Design review of an antibody Fv against a DUF3310 domain-containing protein from Bacillales

Target sequence: MSNDNVQHPSHYTHGKYETIDVIEDITSGYDDGFTAHCVGTAVKYLYRAPHKHESPLEDLRKAAKYVEFAINRETKRAEENGKGTV

Starting Fv, numbered sequentially along each chain: VH: EVQLVQSGAEVKKPGESLRISCKGSGYDFTDDNIEWVRQMPGKGLEWMGDITPELLFTTYSPSFQGHVTISADKSISTAYLQWSSLKASDTAMYYCARPNEESLYTFEYWGQGTLVTVSS VL: DIVMTQTPLSLPVTPGEPASISCKSSQSLVSELDGKNELTWYLQKPGQSPQLLIYWASNRASGVPDRFSGSGSGTDFTLKISRVEAEDVGVYYCQNAKIPPVTFGQGTKLEIK

Modelled complex:
Amino acid sequence: MSNDNVQHPSHYTHGKYETIDVIEDITSGYDDGFTAHCVGTAVKYLYRAPHKHESPLEDLRKAAKYVEFAINRETKRAEENGKGTV
Amino acid sequence: EVQLVQSGAEVKKPGESLRISCKGSGYDFTDDNIEWVRQMPGKGLEWMGDITPELLFTTYSPSFQGHVTISADKSISTAYLQWSSLKASDTAMYYCARPNEESLYTFEYWGQGTLVTVSS
Amino acid sequence: DIVMTQTPLSLPVTPGEPASISCKSSQSLVSELDGKNELTWYLQKPGQSPQLLIYWASNRASGVPDRFSGSGSGTDFTLKISRVEAEDVGVYYCQNAKIPPVTFGQGTKLEIK
Repeated sequence: MSNDNVQHPSHYTHGKYETIDVIEDITSGYDDGFTAHCVGTAVKYLYRAPHKHESPLEDLRKAAKYVEFAINRETKRAEENGKGTV
Repeated sequence: EVQLVQSGAEVKKPGESLRISCKGSGYDFTDDNIEWVRQMPGKGLEWMGDITPELLFTTYSPSFQGHVTISADKSISTAYLQWSSLKASDTAMYYCARPNEESLYTFEYWGQGTLVTVSS
Repeated sequence: DIVMTQTPLSLPVTPGEPASISCKSSQSLVSELDGKNELTWYLQKPGQSPQLLIYWASNRASGVPDRFSGSGSGTDFTLKISRVEAEDVGVYYCQNAKIPPVTFGQGTKLEIK
């Protein structure tokens, strides 16, 4: 959670520079490449939802689905590691 | 209409580098990921990895990690699959694909394939 | 990774007769978000790219004839062709679409005998 994102909206000269930095920061905390990729893709869709189409609904659905893929991946990893979580 | 058009067949020798391409048209290339699938001669389908073209985020199957590089240039709506040093075992058909809009790990659109032959 | 097991691997069929292909996953493919079975079927005709037949276990993709149907849930899925035609020849693949990484069955080669 960063105050800098709220304080720097006027610095968008290329429109998505802060989005890329946020996604890289978020995904760097995951040690599984599949989970990180799904999370990053979900954040992309959340960021685009209000701007890309006439309704945010399609991108919101895609974001939710990629969060689910990340959950499915982490659940499988936990089962394979014998942690017993679901 | 969504189309994925791949670069032409390649005949290479072991140790050579290669980059093959997949150009998307009929949609906003940054809307969806691009998937790469290998099919060795007479064998089934193997997922190699994917890329989010807008962010250049890549994921690789463990079998392909470190052996290939997936990249993209969204300014020309193109994804790439690249080897720095080909092996004879890289002889295969390589497909790019794009997800279905409803089931996001279902691949609705496929390129025509690029046959890569690596022989001494 | 999710293991996808297809049976049979080779399926000779007389034209006009039905065909059935089984696909089993090592783990449930039911989405906890929306209840969909994330199981996909493809056909690869000779010399062609794979083409999508069915997603969500039973939803036919656009342009797929209604002689193709999918059924099943959880870990057990079936693709049926009610009357096989010559153009149906090729290799059929099922695919896990729920849990990364994407995995495919070994393929079922359908041939006219």

All structures and binding outcomes here were computed predictions, and none was measured.

1. The first candidate was heavy T52V + light E32F, and the predicted call was enhanced binding. Heavy Thr52 had hydrogen-bonded to target His37 and Thr41, whereas the similarly sized valine simply rested against His37. Light Phe32 kept the backbone hydrogen bond to target Glu68 and added packing against Glu68 and Ile71. Replacing an acid beside another acid with a hydrophobic ring plausibly helped, though neither substitution was tested alone. This candidate became the reference.

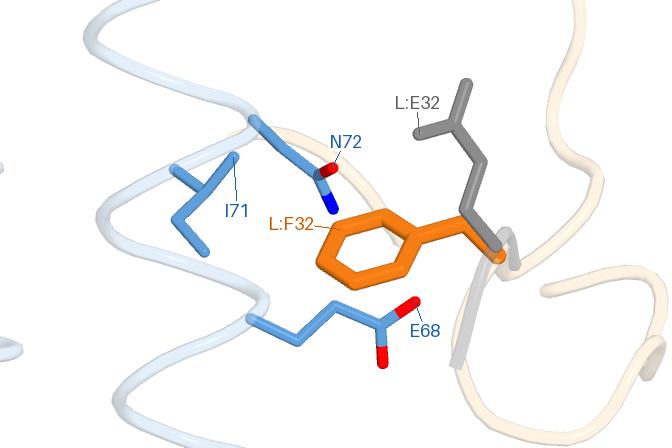
Light E32F beside target Glu68, Ile71 and Asn72, with the old side chain gray, the new one orange and target residues blue. Here and below, any dashes link polar atoms that lie close in one sampled model; the text goes by what most predictions agree on, which may be fewer bonds.

2. The predicted affinity of heavy L55R + heavy L104M came out far behind the reference. Heavy Leu55 had lain against target Ile20, Ile23 and Lys44, but arginine only grazed Ile23 and Thr27. Heavy Met104 retained leucine's contacts with target Tyr66 and Phe69 while losing Lys62 and Lys65. The salt bridge from heavy Asp28 to target Lys52 also disappeared. A positive charge probably suited the isoleucine patch and its neighboring lysine poorly, although the methionine may have shared the blame.

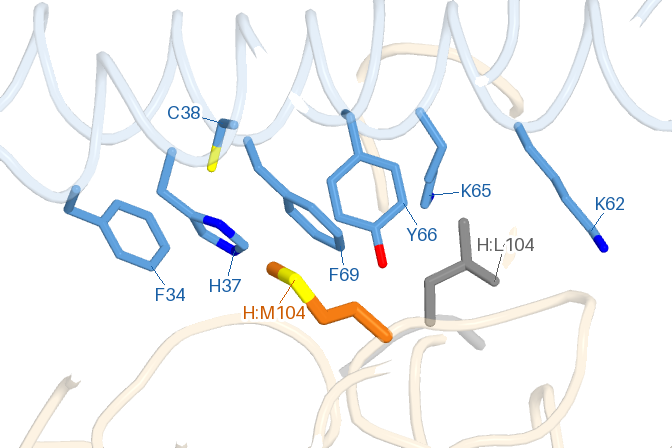
Heavy L104M among target Lys62, Lys65, Tyr66 and Phe69.

3. Per the model, binding after heavy D31G + heavy D50H + heavy F57Y + light D34E moved sharply downward. In the reference, heavy Asp31 formed salt bridges with target Arg48 and Lys52, heavy Asp50 hydrogen-bonded to target His37, heavy Phe57 covered target Thr27, Ala36 and His37, and light Asp34 paired with target Lys65. The candidate could not be placed reliably, so its contacts were unknown. Glycine could not have kept those salt bridges, which was one possible cause among several.

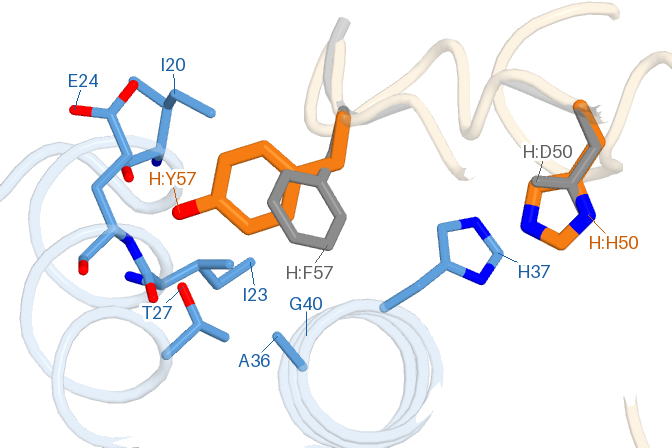
Heavy F57Y + heavy D50H, laid onto the reference pose, near target Ile23, Thr27, Ala36 and His37.

4. For heavy V52L + heavy E101P + heavy Y105F + light D34Q, the prediction was greatly reduced binding. Heavy Val52 and Tyr105 had touched target His37 and Phe69 respectively, while heavy Glu101 and light Asp34 had paired with target Lys62 and Lys65. No dependable pose emerged. Removing acids that faced lysines, or constraining heavy CDR3 with proline, could have been costly, but the effects could not be separated.

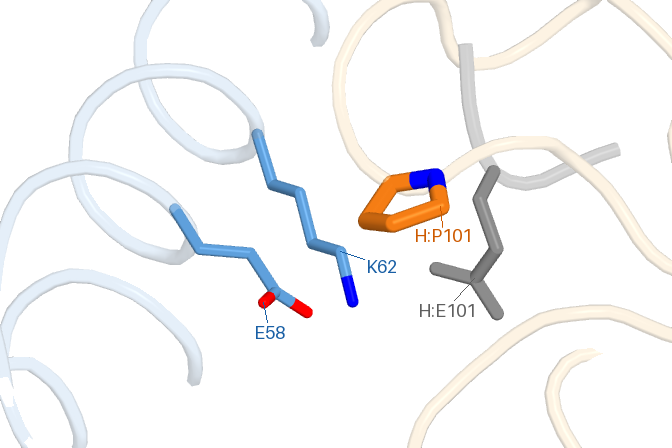
Heavy E101P beside target Glu58 and Lys62.

5. Set against the reference, light S31Y + light F32E came out behind in predicted affinity. Light Ser31 had hydrogen-bonded to target Lys65 and Glu68; tyrosine instead leaned on Lys65 and bonded to its backbone. Light Glu32 held no stable contact, giving up the phenylalanine's hold on target Glu68 and Ile71. The pose shifted, and heavy Trp47 lost target Phe34. Either the added bulk or the restored acid could have unsettled light CDR1.

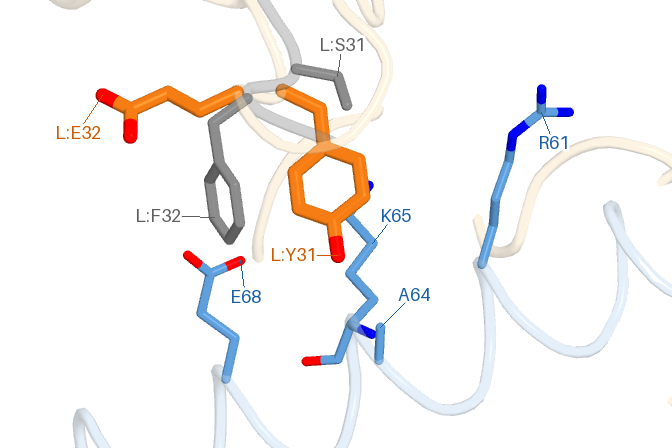
Light S31Y + light F32E near target Ala64, Lys65 and Glu68, with the old binder laid onto the new pose.

6. Modelled binding after light S31Q alone moved downward. Glutamine lay against target Glu68 but reproduced neither serine's hydrogen bond to it nor the one to Lys65. Farther away, heavy Asp50 lost its bond to target His37. The site appeared to favor a short hydroxyl side chain, which also meant that the previous loss could not be assigned to light F32E alone.

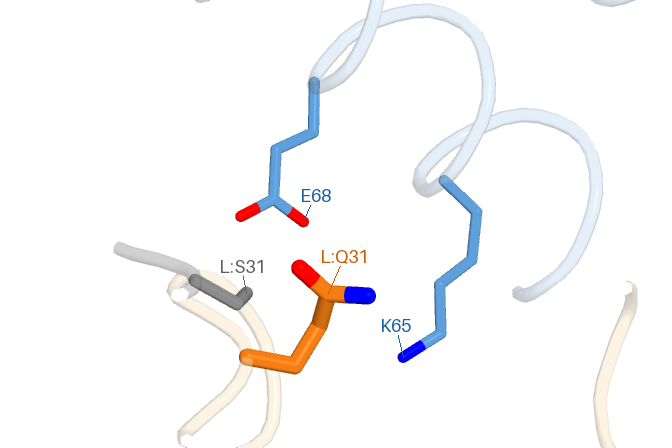
Light S31Q beside target Lys65 and Glu68.

7. Next came heavy E102Y, with a predicted call of enhanced binding. Heavy Glu102 had made a backbone hydrogen bond to target Arg61, which tyrosine only brushed. Heavy Thr58 gained a backbone bond to target His37, while heavy Trp47 lost target Phe34, heavy Asp50 lost its bond to His37, and heavy Phe57 lost target Thr27. These contacts did not explain the gain. The substitution was carried forward into the new reference.

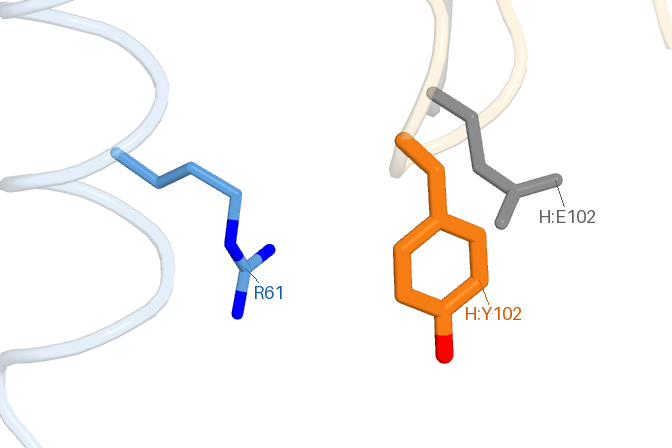
Heavy E102Y beside target Arg61.

8. The computed affinity of light E38D fell behind the reference. Both glutamate and aspartate formed a salt bridge with target Lys65, so the contacts offered no clear cause. Aspartate is shorter by a methylene group and may have reached the lysine with poorer geometry.

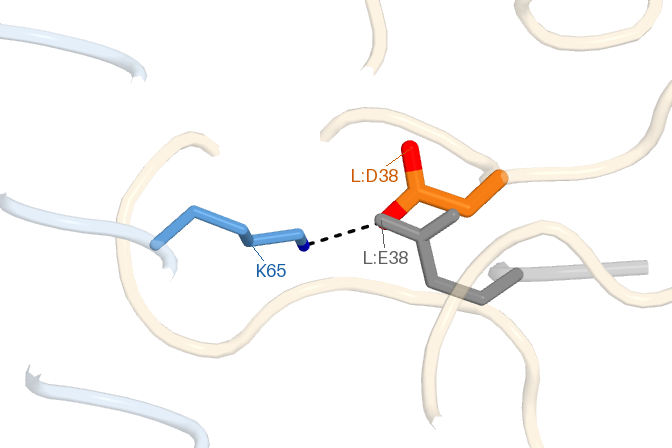
Light E38D beside target Lys65.

9. Per the model, light L33V moved binding neither clearly up nor down. Valine sat against target Ala64, Lys65 and Glu68 as leucine had, but the backbone hydrogen bond to Glu68 was lost. New contacts elsewhere, including heavy Val52 with target Thr41 and light Ile99 with target Phe69, may have compensated. The reference kept leucine.

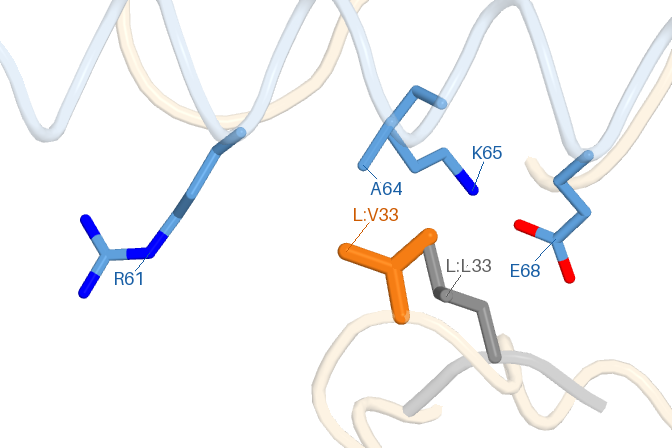
Light L33V among target Arg61, Ala64, Lys65 and Glu68.

10. The predicted call on heavy F57Q + light S31R + light F32N + light P100V was greatly reduced binding. In the reference, heavy Phe57 covered target Ile23, His37 and Gly40, light Phe32 reached target Ile71, and light Pro100 met target Phe34. The candidate had no trustworthy pose. Exchanging rings for polar amides probably sacrificed packing, and arginine in place of light Ser31 would have brought bulk and positive charge near target Lys65.

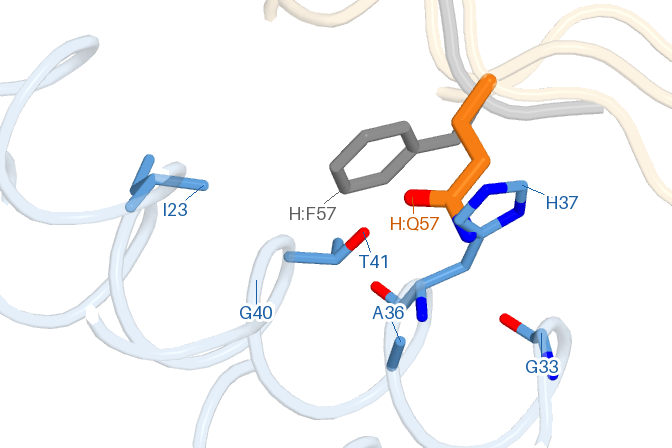
Heavy F57Q, laid onto the reference pose, near target Ile23, His37 and Gly40.

11. In predicted affinity, heavy D32S + heavy L55D + heavy E101D + light K98L came out far behind. Heavy Ser32 lost aspartate's salt bridge to target Lys62; heavy Asp101 picked up that lysine but remained near the like-charged target Glu58. Heavy Asp55 gave up leucine's packing on target Ile23 and Lys44 and merely skimmed His37. Light residue 98 made only glancing contact either way, and heavy Asn33 lost its bond to target Tyr66. The result again suggested, without isolating it, that charge was unwelcome at heavy position 55.

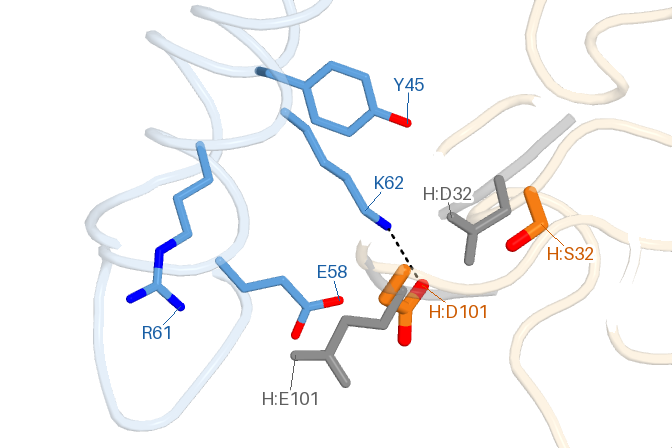
Heavy E101D + heavy D32S near target Tyr45, Glu58, Arg61 and Lys62.

12. Modelled binding after heavy N33D + heavy L55H + light F32E + light K98L moved steeply downward. The substitutions altered heavy Asn33, which bonded to target Tyr66, and light Lys98, which scarcely met the target. They also removed the hydrophobic side chains of heavy Leu55, against target Ile23, and light Phe32, against target Ile71. Lost packing was a reasonable suspicion, but the pose was too uncertain to confirm it.

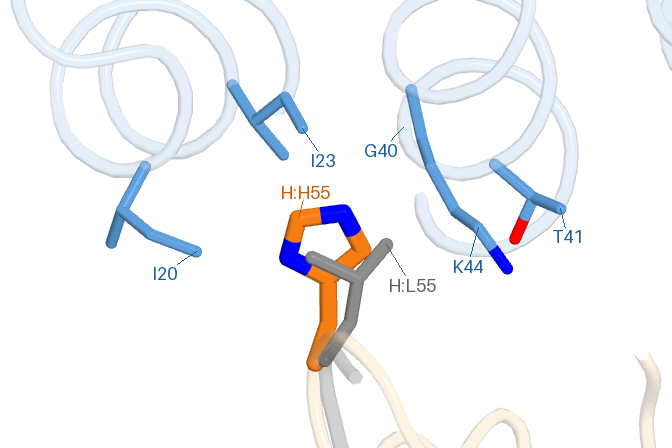
Heavy L55H, laid onto the reference pose, near target Ile20, Ile23 and Lys44.

13. For heavy N33D + heavy E101R, the prediction was essentially unchanged binding. Heavy Asp33 preserved the hydrogen bond to target Tyr66, making it a less likely cause of the previous drop. Heavy Arg101 replaced glutamate's like-charge approach to target Glu58 with a salt bridge and made a backbone bond to Arg61, but now sat near the positive Lys62. On this mixed-charge patch, one repulsion seemed to replace another. Neither substitution was kept.

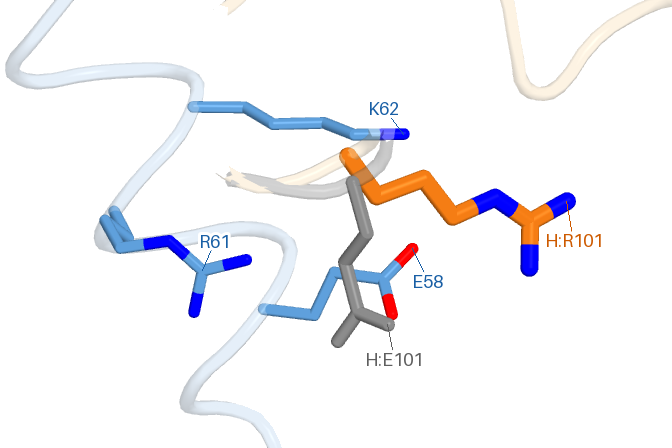
Heavy E101R among target Glu58, Arg61 and Lys62.

14. The expected affinity of heavy F57W + light L33V came out behind the reference. Tryptophan touched target Ile23, His37 and Gly40 just as phenylalanine had, but the pose shifted, and heavy Thr30 and Thr58 lost backbone bonds to target Lys44 and His37 respectively. Light Val33 again kept its packing without the bond to target Glu68. Since valine alone had been about neutral, the larger ring was the likelier cause.

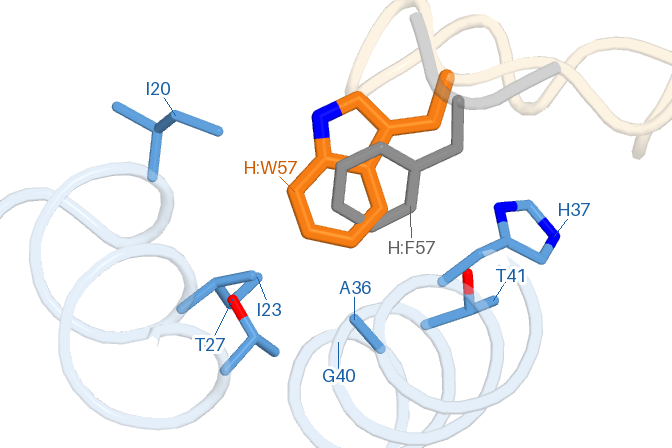
Heavy F57W near target Ile23, His37 and Gly40.

15. Per the model, binding after heavy L55I + heavy L56S + heavy F57L + heavy T59V moved upward. Heavy Ile55 kept target Ile23 but released Lys44, and heavy Leu57 kept target His37 and Gly40 but released Ile23. Heavy Val59 added target His37 to threonine's contact with Phe34, while heavy position 56 had no lasting contact before or after. Heavy Trp47 regained target Phe34, and heavy Asp50 regained its bond to target His37. Compact aliphatic groups may together have seated heavy CDR2 better. All these substitutions were kept.

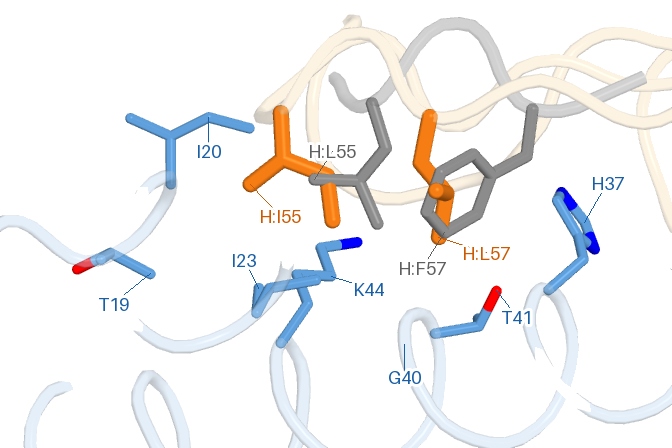
Heavy F57L + heavy L55I near target Ile23, His37, Gly40 and Lys44.

Candidate 15 was the best overall and was predicted to bind far better than the start, with a confidently modelled interface. It carried heavy T52V + L55I + L56S + F57L + T59V + E102Y and light E32F.

Final Fv: VH: EVQLVQSGAEVKKPGESLRISCKGSGYDFTDDNIEWVRQMPGKGLEWMGDIVPEISLTVYSPSFQGHVTISADKSISTAYLQWSSLKASDTAMYYCARPNEYSLYTFEYWGQGTLVTVSS VL: DIVMTQTPLSLPVTPGEPASISCKSSQSLVSFLDGKNELTWYLQKPGQSPQLLIYWASNRASGVPDRFSGSGSGTDFTLKISRVEAEDVGVYYCQNAKIPPVTFGQGTKLEIK

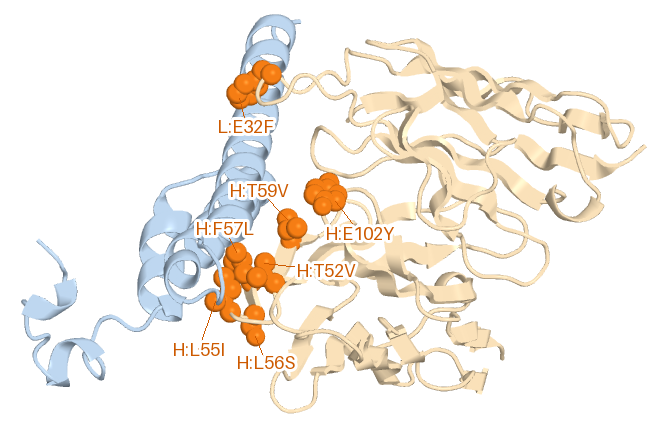
The final complex, with the target pale blue, the binder pale orange and side chains that differ from the start as orange spheres.

The predictions favored compact hydrophobic side chains at heavy 52, 55, 57 and 59, facing target Ile23, Phe34, His37 and Gly40, although these were only changed in combinations. Heavy Trp47 and light Pro100 and Pro101 also surrounded target Phe34, and heavy Leu104 and Tyr105 covered target Phe69. The favored designs had phenylalanine at light 32 against target Ile71, while light 33 accepted leucine or valine. Tyrosine was preferred to glutamate at heavy 102 for reasons that remained unclear.

Around this packing, the favored designs kept acids opposite the target's basic residues: heavy Asp31 and Glu54 toward target Lys44, Arg48 and Lys52, heavy Asp32 toward target Lys62, and light Asp34 and Glu38 toward target Lys65. Hydrogen bonds came from short polar side chains at heavy 33, heavy 50 and light 31. Single substitutions argued against lengthening light Ser31 or shortening light Glu38. Less directly, the predictions disfavored charged or polar residues at heavy 55, polar or larger replacements for phenylalanine at heavy 57, and removal of the salt-bridging acids at heavy 31, heavy 32 and light 34.